Changing a minibinder against a Lachnospiraceae S1 motif protein

The target was an S1 motif domain-containing protein from Lachnospiraceae, or possibly one domain of it.

Target sequence: MNTLQNISDLFLGNQGNRPGVPERKGHLKKYESAFQSGEYMMLSFSRVDSITGDLSQVDEDITVIMPADQINGKPYDLRYRAQKLEDVYCVKVTGIDPVRKVVYVSHQAARLEKRPEIEAELKRYLSKKEKTPVVVKGKVLKIQTKMVKGEPVDTGVWLDLCGVGIPAFIYVGNWKRTFTETLRGKASYGDILDVMVLERVERKGMYYYSCSRKELVQDPWDSKELEEKYHKGDIVKIRCLSKRENHWFGEINGLDDIQVFAEYPSQRHNFAIVPGMEYMGTIYYINASERSLKARVFQALSLEQIASENEIPAEEPGDEGPVYISGEPENQDSGAEEV

Starting binder sequence: DEDEYYDYFYMSLIDEDDFLDILDYLIKMLIHEGFSEEEAKKIVEELKEVAKEFLSKSSDDDFESGKLSPEQVDELMKMLDDALIKIVKKKRKK

Modelled complex:
């Protein structure tokens, strides 16, 4: 298990698994042990002081407090104040008052201790010529959206790498191997993602780590099963991902992460191509060395697709449809905007 | 110095829509302070209007909509935090 993976699992790996109540409670001993050893604890909190921003919980007769400036440094950060009741924090015990039975903890102390270690490990990992992919966790901070030719286009996802404030970005082309129509509903603030770190990108006075989700999934073009399962002439179900002037791109049901080049149906077919809809088609070309799979469709699978042809598809085929905008996944470089 | 960089990064990502979404999260906190769900929603809507007024005065309308400098984010957070504190103090006096 790699050091980066272990640390990211420590900070982010328990968000869906809230700490249970131990069978026996009320002992300061576990807090005193953690205080003396410097070991981390995983805690959640039940109360936010709306004036100070302090988080607290009660462990039988012991009050555990995380002061606001020990969460992420800024005590007036309303964002942290609003989200604290659902988060699981990796903390250090920083003080104990045995008379009042109060324990003080700090997430910031844990972050500050591990951040330089993570940066050093990232440098070592990225300096290797040949490396085994390592899974690192990141917390989603924001979907980046840009206006391209008058349309909003999701270009990637900003992350807090390992949960310690290290900036990272997943370009939308590194989300999955096929076209990603939108990241809304797929990445939300606070989501924990598994990623592979690709490189460190430096910009004037700033930096971030470029990351990928798709590199953690076997490339289907490298699978021997692909050539055994799919052949020219096969009938397949294809979902429309995006449209272009002279063709469209789809994804075959049961064959994730291969972008299918699909021809528009001839006018004698009574259906239109609509993003998100499914069609029956035939593979007429497949070549793994070219990484190319091409299909023709002959039947729509949704009754609504037939009804949509009431809106005369005058701009199909061969028109420059406004259905899709540049910034597509064909640009595999880190396209994060300067922050 | 590194701590300042990471704080700057975090703040540089926050835009108008992020603030408005964060304010919806405060409903849970206000319910814990003894407000009803209806009272909490009304308070959050009032805070959203304050944020919208601040953002309209601070943001350049012909620049990327909703983008704020880290300094503007910091000022907005302080302003909303102060407003929230005043609301909670009034509730506790009753």
């Amino acid at each position: 298990m790699n050091t980066l993976q272990n640390i990211s699992d420590l900070f982010l790996g328990n968000q869906g698994n809230r700490p249970g109540v131990p069978e026996r409670k009320g002992h300061l001993k576990k807090y005193e042990s953690a205080f003396q050893s410097g070991e981390y604890m995983m805690l959640s909190f039940s109360r936010v002081d709306s004036i100070t921003g302090d988080l607290s919980q009660v462990d039988e007769d012991i009050t555990v407090i995380m002061p606001a400036d020990q969460i992420n440094g800024k005590p007036y950060d309303l964002r942290y104040r609003a989200q604290k009741l659902e988060d699981v924090y990796c903390v250090k015990v920083t003080g104990i008052d045995p008379v009042r039975k109060v324990v003080y903890v700090s997430h910031q102390a844990a972050r500050l201790e591990k951040r330089p270690e993570i940066e050093a490990e990232l440098k070592r990992y990225l300096s290797k010529k040949e490396k085994t992919p390592v899974v690192v966790k990141g917390k989603v901070l924001k979907i980046q959206t840009k206006m391209v030719k008058g349309e909003p286009v999701d270009t990637g996802v900003w992350l807090d790498l390992c949960g310690v404030g290290i900036p990272a970005f997943i370009y939308v082309g590194n989300w999955k191997r096929t076209f990603t129509e939108t990241l809304r509903g797929k990445a939300s603030y606070g989501d924990i993602l598994d990623v592979m770190v690709l490189e460190r990108v430096e910009r004037k006075g700033m930096y971030y780590y470029s990351c990928s989700r798709k590199e953690l999934v076997q490339d289907p073009w490298d699978s021997k099963e692909l050539e055994e399962k799919y052949h020219k002439g096969d009938i397949v179900k294809i979902r429309c991902l995006s449209k272009r002037e002279n063709h469209w791109f789809g994804e075959i049901n049961g064959l994730d992460d291969i972008q299918v080049f699909a021809e528009y149906p001839s006018q004698r077919h009574n259906f239109a191509i609509v993003p998100g809809m499914e069609y029956m088609g035939t593979i007429y070309y497949i070549n793994a060395s070219e990484r190319s799979l091409k299909a023709r469709v002959f039947q729509a699978l949704s009754l609504e697709q037939i009804a949509s042809e009431n809106e005369i598809p005058a701009e199909e085929p061969g028109d420059e449809g406004p259905v899709y905008i540049s910034g597509e996944p064909e640009n595999q470089d880190s396209g994060a905007e300067e922050v | 110095d590194e701590d300042e960089y990471y704080d700057y990064f975090y703040m540089s990502l926050i835009d108008e829509d992020d603030f408005l979404d964060i304010l919806d999260y405060l409903i849970k906190m206000l319910i814990h302070e003894g407000f009803s769900e209806e009272e909490a929603k009304k308070i959050v809507e009032e805070l959203k209007e304050v944020a919208k007024e601040f953002l309209s005065k601070s943001s350049d309308d012909d620049f990327e909509s909703g983008k704020l400098s880290p300094e503007q984010v910091d000022e907005l957070m302080k302003m909303l935090d102060d407003a929230l504190i005043k609301i909670v103090k009034k509730k506790r006096k009753k």

All structures and binding effects described here were predicted by computation, not measured in a laboratory.

Trial 1 made E33→D in the binder's second helix, which probably improved binding greatly. The glutamate had touched and hydrogen-bonded to target S50. With the binder repositioned, the shorter aspartate kept that bond, added one to the backbone of S50 and lay against target V48 and D49. This closer fit may have outweighed the repulsion from D49. The design became the reference, the best so far, on which further changes were made.

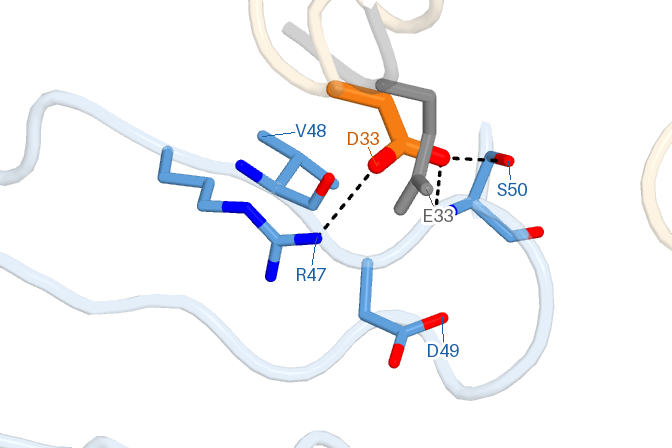
E33→D beside target R47, V48, D49 and S50, with the old binder laid onto the new pose; in the close-ups, old side chains are gray, new ones orange and target residues blue. In every panel, a dashed line is a polar contact in that particular model; a bond that most other predictions lack is treated as absent in the text.

Following Y5→E in the first helix in trial 2, predicted binding was reduced. Neither residue held a steady target contact in this comparison, so local contacts did not explain the result. Farther away, binder Y25 lost target K84 and binder L80 lost target L78. The reference stood.

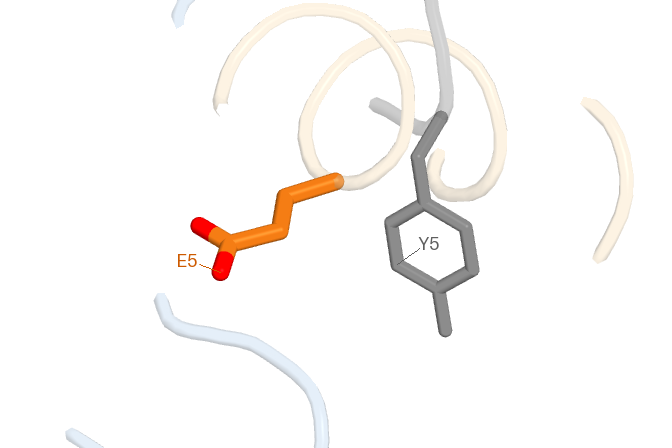
Y5→E, with no target residue near enough to draw.

When trial 3 put I31→R and H32→S into the second helix, predicted affinity rose. Position 31 made no lasting contact either way. The histidine had bonded to the backbone of target S46 and touched target L85; the serine instead rested against target R47 and bonded to the backbone of V48. A small hydroxyl side chain may suit this strand, though neither change was tested alone. Both entered the reference.

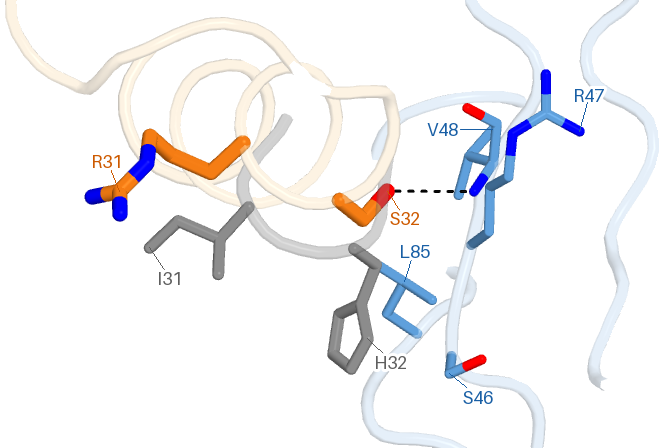
H32→S and I31→R with target S46, R47, V48 and L85.

In trial 4, D7→Y and Y10→L in the first helix made the binder less potent than the reference in the prediction. Binder D7 had formed salt bridges with target R111 and R115 and a hydrogen bond with Q108. The neutral tyrosine lay instead by target L141, D160 and G165. Position 10 traded target N72, L141 and D160 for W158 as the binder moved. Removing an acid from beside the arginines was a plausible cost, and the pair was dropped.

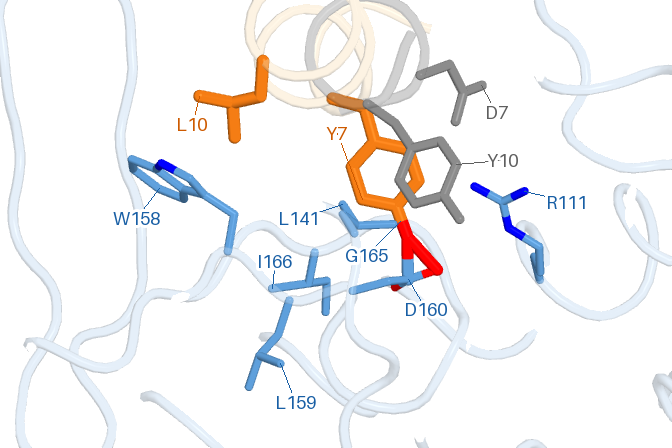
D7→Y and Y10→L near target R111, L141, W158, D160 and G165, with the old binder laid onto the new pose.

Trial 5 logged F9→G, M29→Q and L30→A, and predicted affinity worsened sharply. Binder F9 had rested on target W158 and P167, M29 had touched target V48 and R81, and L30 had grazed target S50. The variant could not be placed reliably. Each change removed nonpolar surface, and glycine also tends to loosen helices, so the interface or the fold could have suffered. None was kept.

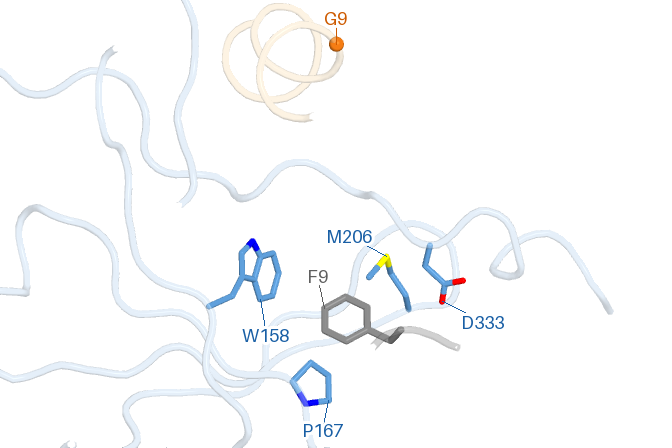
F9→G near target W158, P167 and M206, with the variant laid onto the earlier design's pose.

Given F9→R and D74→I in trial 6, the binder was expected to bind worse. In an altered pose, the arginine touched target Y80 instead of the nonpolar W158 and P167. In the fourth helix, isoleucine gave up the aspartate's salt bridge with target R79, though it also removed a like charge near target D77. Either lost interaction could have mattered, and the reference remained.

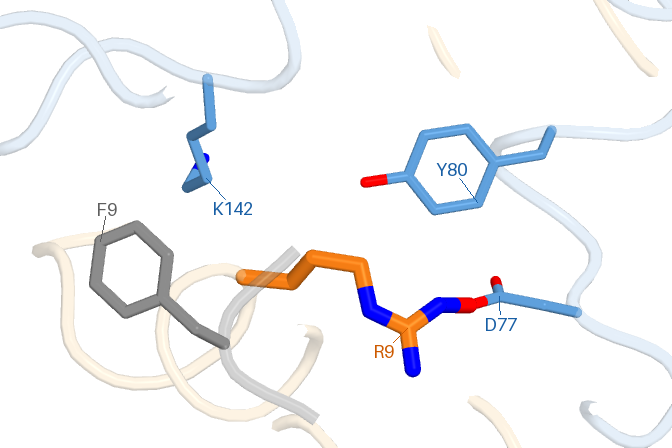
F9→R with target D77, Y80 and K142, with the old binder laid onto the new pose.

Trial 7 combined L13→M, L30→S and K89→V, which probably impaired binding severely. Binder L13 had nestled against target L141 and W158 while its backbone bonded to K142. Binder L30 had only brushed target S50, and K89 had leaned on target I51. No dependable complex emerged, leaving no new contacts to read and no way to assign blame. The changes were discarded.

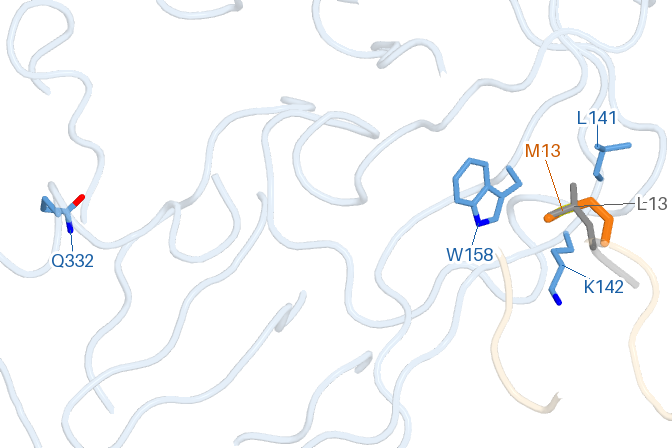
L13→M beside target L141, K142 and W158.

Following L26→I, F35→L and D74→E in trial 8, modelled binding was reduced. Position 26 still touched target L78, while loop position 35 lost a marginal contact with target S50. Glutamate at 74 preserved the charge but not the salt bridge with target R79, suggesting that side-chain length mattered. Binder D7 also lost its links to target Q108, R111 and R115. The reference was unchanged.

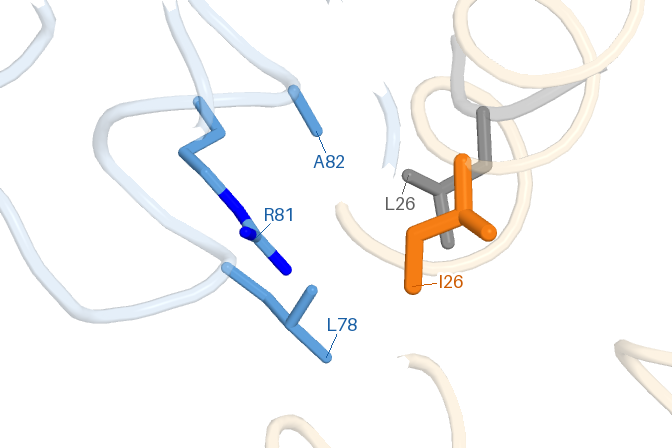
L26→I near target L78, R81 and A82.

When trial 9 put Y25→N into the second helix, computed affinity rose. The tyrosine had spread across the target loop from R81 to L85, bonding to the backbone of L85. Asparagine instead hydrogen-bonded to the backbone of target R81, A82 and Q83. A compact amide can both donate and accept hydrogen bonds, which may have suited this exposed backbone better than a large ring. This became the reference.

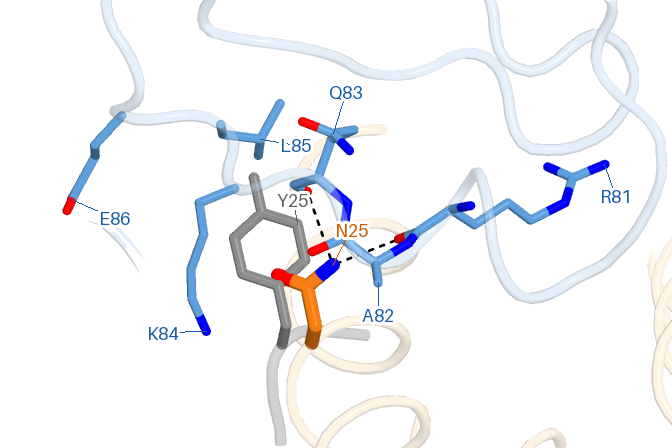
Y25→N along the target loop from R81 to E86.

In trial 10, V73→A in the fourth helix left the binder predicted to be less potent than the reference. Valine had only skimmed target R79, and alanine made no steady contact. Binder N25 and L84 also lost their interactions with target R81, so the effect may have been indirect. Valine stayed.

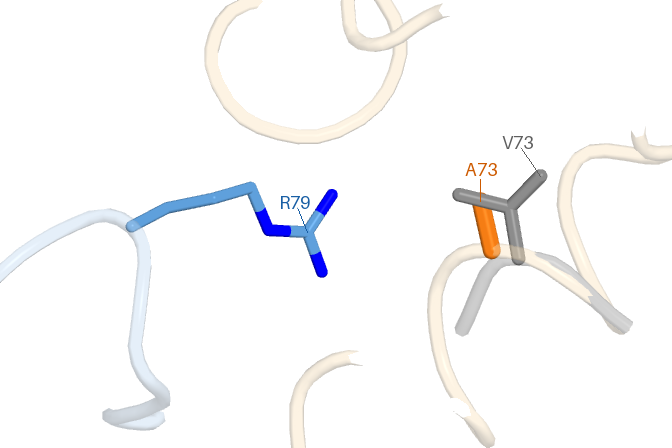
V73→A near target R79.

Trial 11 logged I22→Q, V73→W and L84→W, and modelled affinity worsened greatly. Binder I22 had rested against target L78, whereas glutamine scarcely reached target A82. Tryptophan at 73 found no stable partner, and at 84 it exchanged target R81 for L78 and the backbone of S50. Binder D15 and D18 lost their salt bridges with target K142. The added bulk and lost nonpolar contact may both have contributed, and nothing was retained.

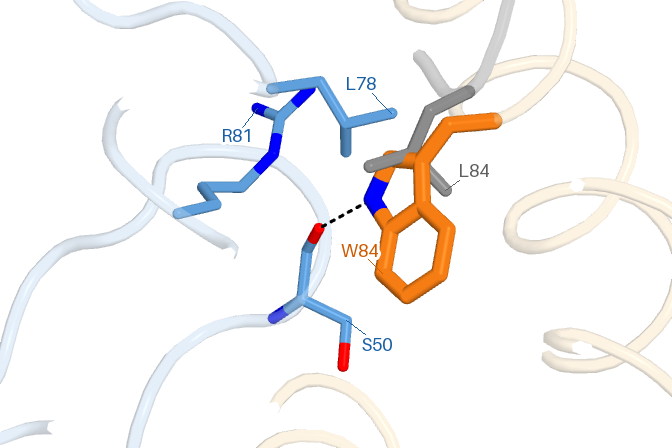
L84→W among target S50, L78 and R81.

Given L84→M alone in trial 12, the binder was expected to bind about as well as before. Methionine lay against target R81 just as leucine had, presumably because either flexible, nonpolar side chain could fit beside the arginine's hydrocarbon stem. The reference kept leucine.

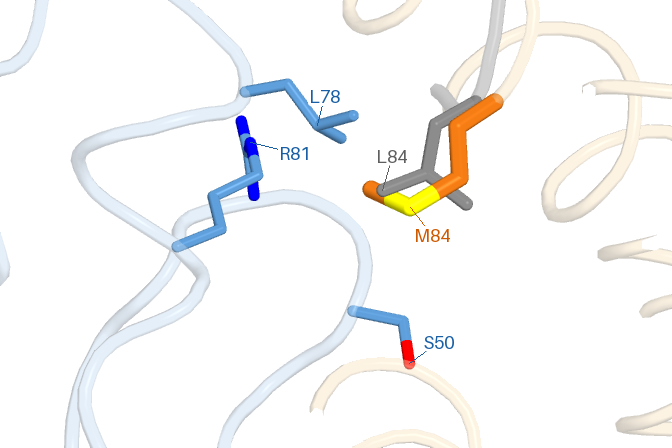
L84→M among target S50, L78 and R81.

Trial 13 made L84→R, which probably impaired binding. The arginine left target R81 for Y76 and the backbone of S50, and binder N25 lost its bonds to the backbone of target R81, A82 and Q83. A positive charge may have been unwelcome beside the target's arginine, where leucine and methionine had both fitted. Leucine again stayed.

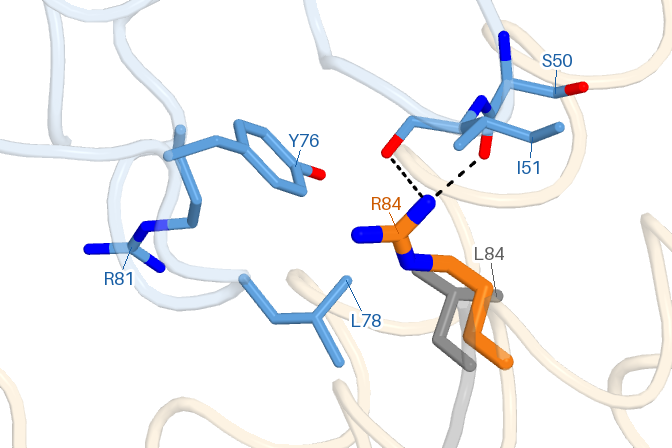
L84→R with target S50, I51, Y76, L78 and R81.

Following Y5→E, L13→I and D33→S in trial 14, predicted binding was greatly reduced. In this reference, binder Y5 touched target P167, M206 and Y207; glutamate retained only Y207, without the backbone bond. Isoleucine at 13 lost target W158 and the hydrogen bond to K142. Serine at 33 still touched target S50 but lacked the aspartate's bonds to it and its salt bridge with target R47. Several anchors had weakened together, and the set was rejected.

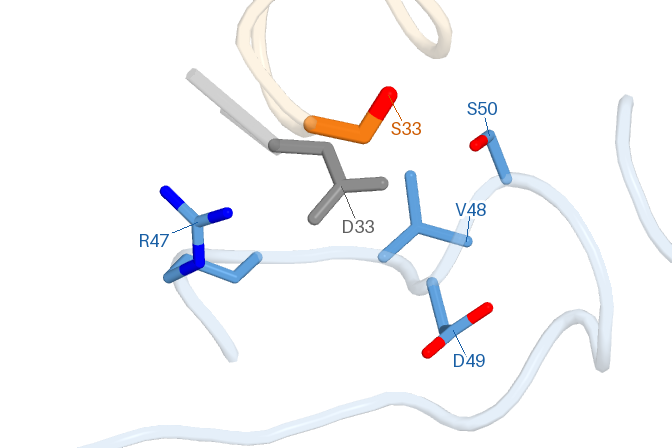
D33→S beside target R47, V48, D49 and S50.

When trial 15 put Y5→E, Y10→L and I14→L into the binder, predicted affinity rose. Position 5 lost its target contacts altogether. Position 10 moved from target L141 and D160 to L141, G165 and P167, a nonpolar patch plausibly suited to leucine. In the adjoining loop, position 14 still touched target R79 and now also bonded to it through its own backbone. Y5→E and Y10→L had each appeared in poorer designs, so context evidently mattered, and no single change could be credited. All three entered the reference.

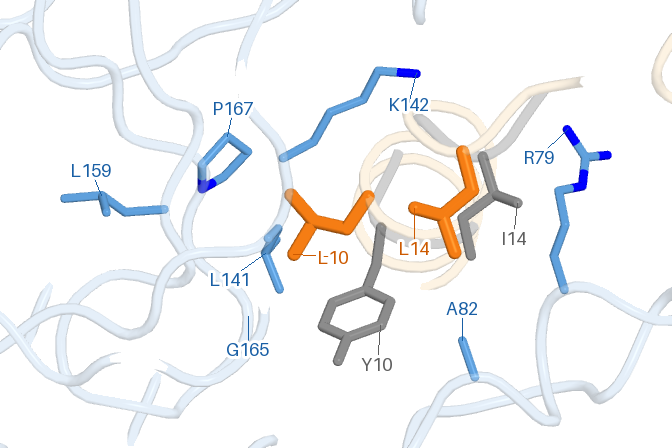
Y10→L and I14→L near target R79, L141, G165 and P167.

In trial 16, L10→N, L14→Y and S69→W made the binder far less potent than the reference in the prediction. The polar asparagine left target L141, G165 and P167 and hardly reached R79. Tyrosine at 14 touched target R79 and K142 but lost the backbone bond, while loop position 69, previously free, met target M147. The binder was displaced, and the new contacts apparently failed to replace the old. The changes were dropped.

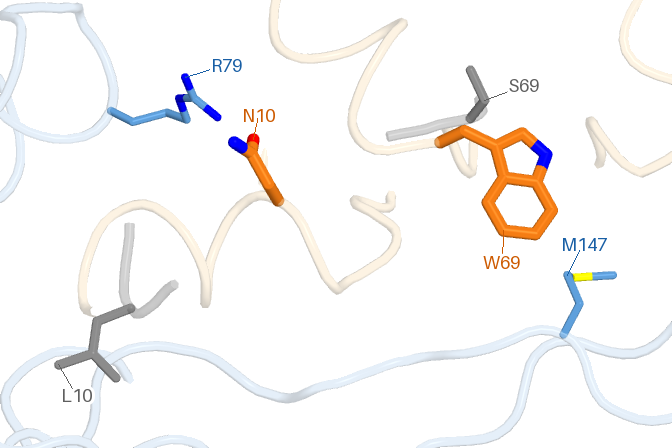
L10→N and S69→W with target R79 and M147, with the old binder laid onto the new pose.

Trial 17 logged L30→H and D33→Q, and computed affinity worsened sharply. Binder L30 had been at the fringe of target S50, while D33 had engaged target R47 through S50. The variant had no trustworthy placement. Glutamine removed the charge that paired with target R47, but histidine might also have disturbed the binder's own core. The reference stood.

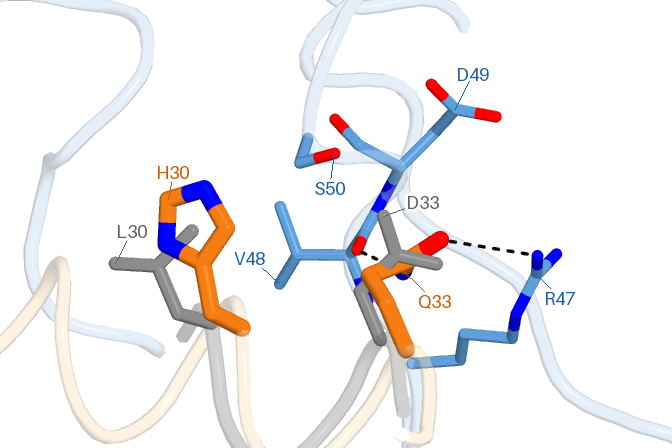
D33→Q and L30→H near target R47, V48, D49 and S50.

The best design overall came from trial 15 and carried Y5→E, Y10→L, I14→L, Y25→N, I31→R, H32→S and E33→D. It was predicted to bind far better than the starting binder, with a confidently modelled interface.

Final binder sequence: DEDEEYDYFLMSLLDEDDFLDILDNLIKMLRSDGFSEEEAKKIVEELKEVAKEFLSKSSDDDFESGKLSPEQVDELMKMLDDALIKIVKKKRKK

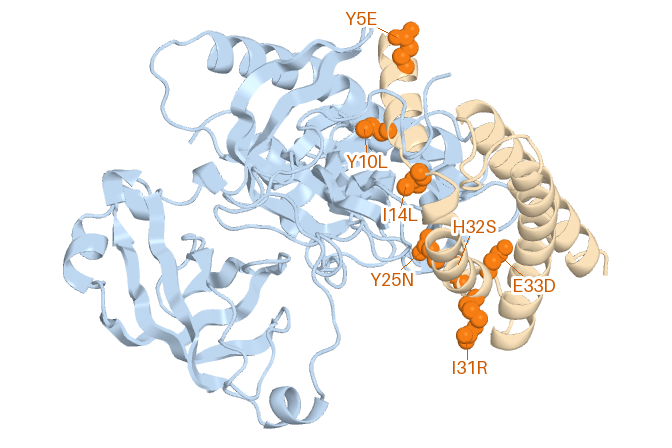
The whole final complex, with the target pale blue, the binder pale orange and side chains that differ from the start as orange spheres.

The predictions favored nonpolar side chains at binder positions 9, 10 and 13, covering target L141, W158 and P167, and at 22 and 84, against target L78 and R81. They favored acids facing the target's basic residues: binder D7 by R111 and R115, D15 and D18 by K142, and D74 by R79. Short polar side chains suited the exposed target backbone, with binder N25 along R81 to Q83 and binder S32 and D33 along R47 to S50. The gains at 25 and 33 were the clearest, since each arose from a single change.

The predictions argued against alanine at binder position 73 and arginine at 84, where methionine was tolerated. Less certainly, because the changes came in groups, they argued against replacing binder F9, L13, L30 or the aspartates at 7, 33 and 74, and against adding tryptophan at 69, 73 or 84.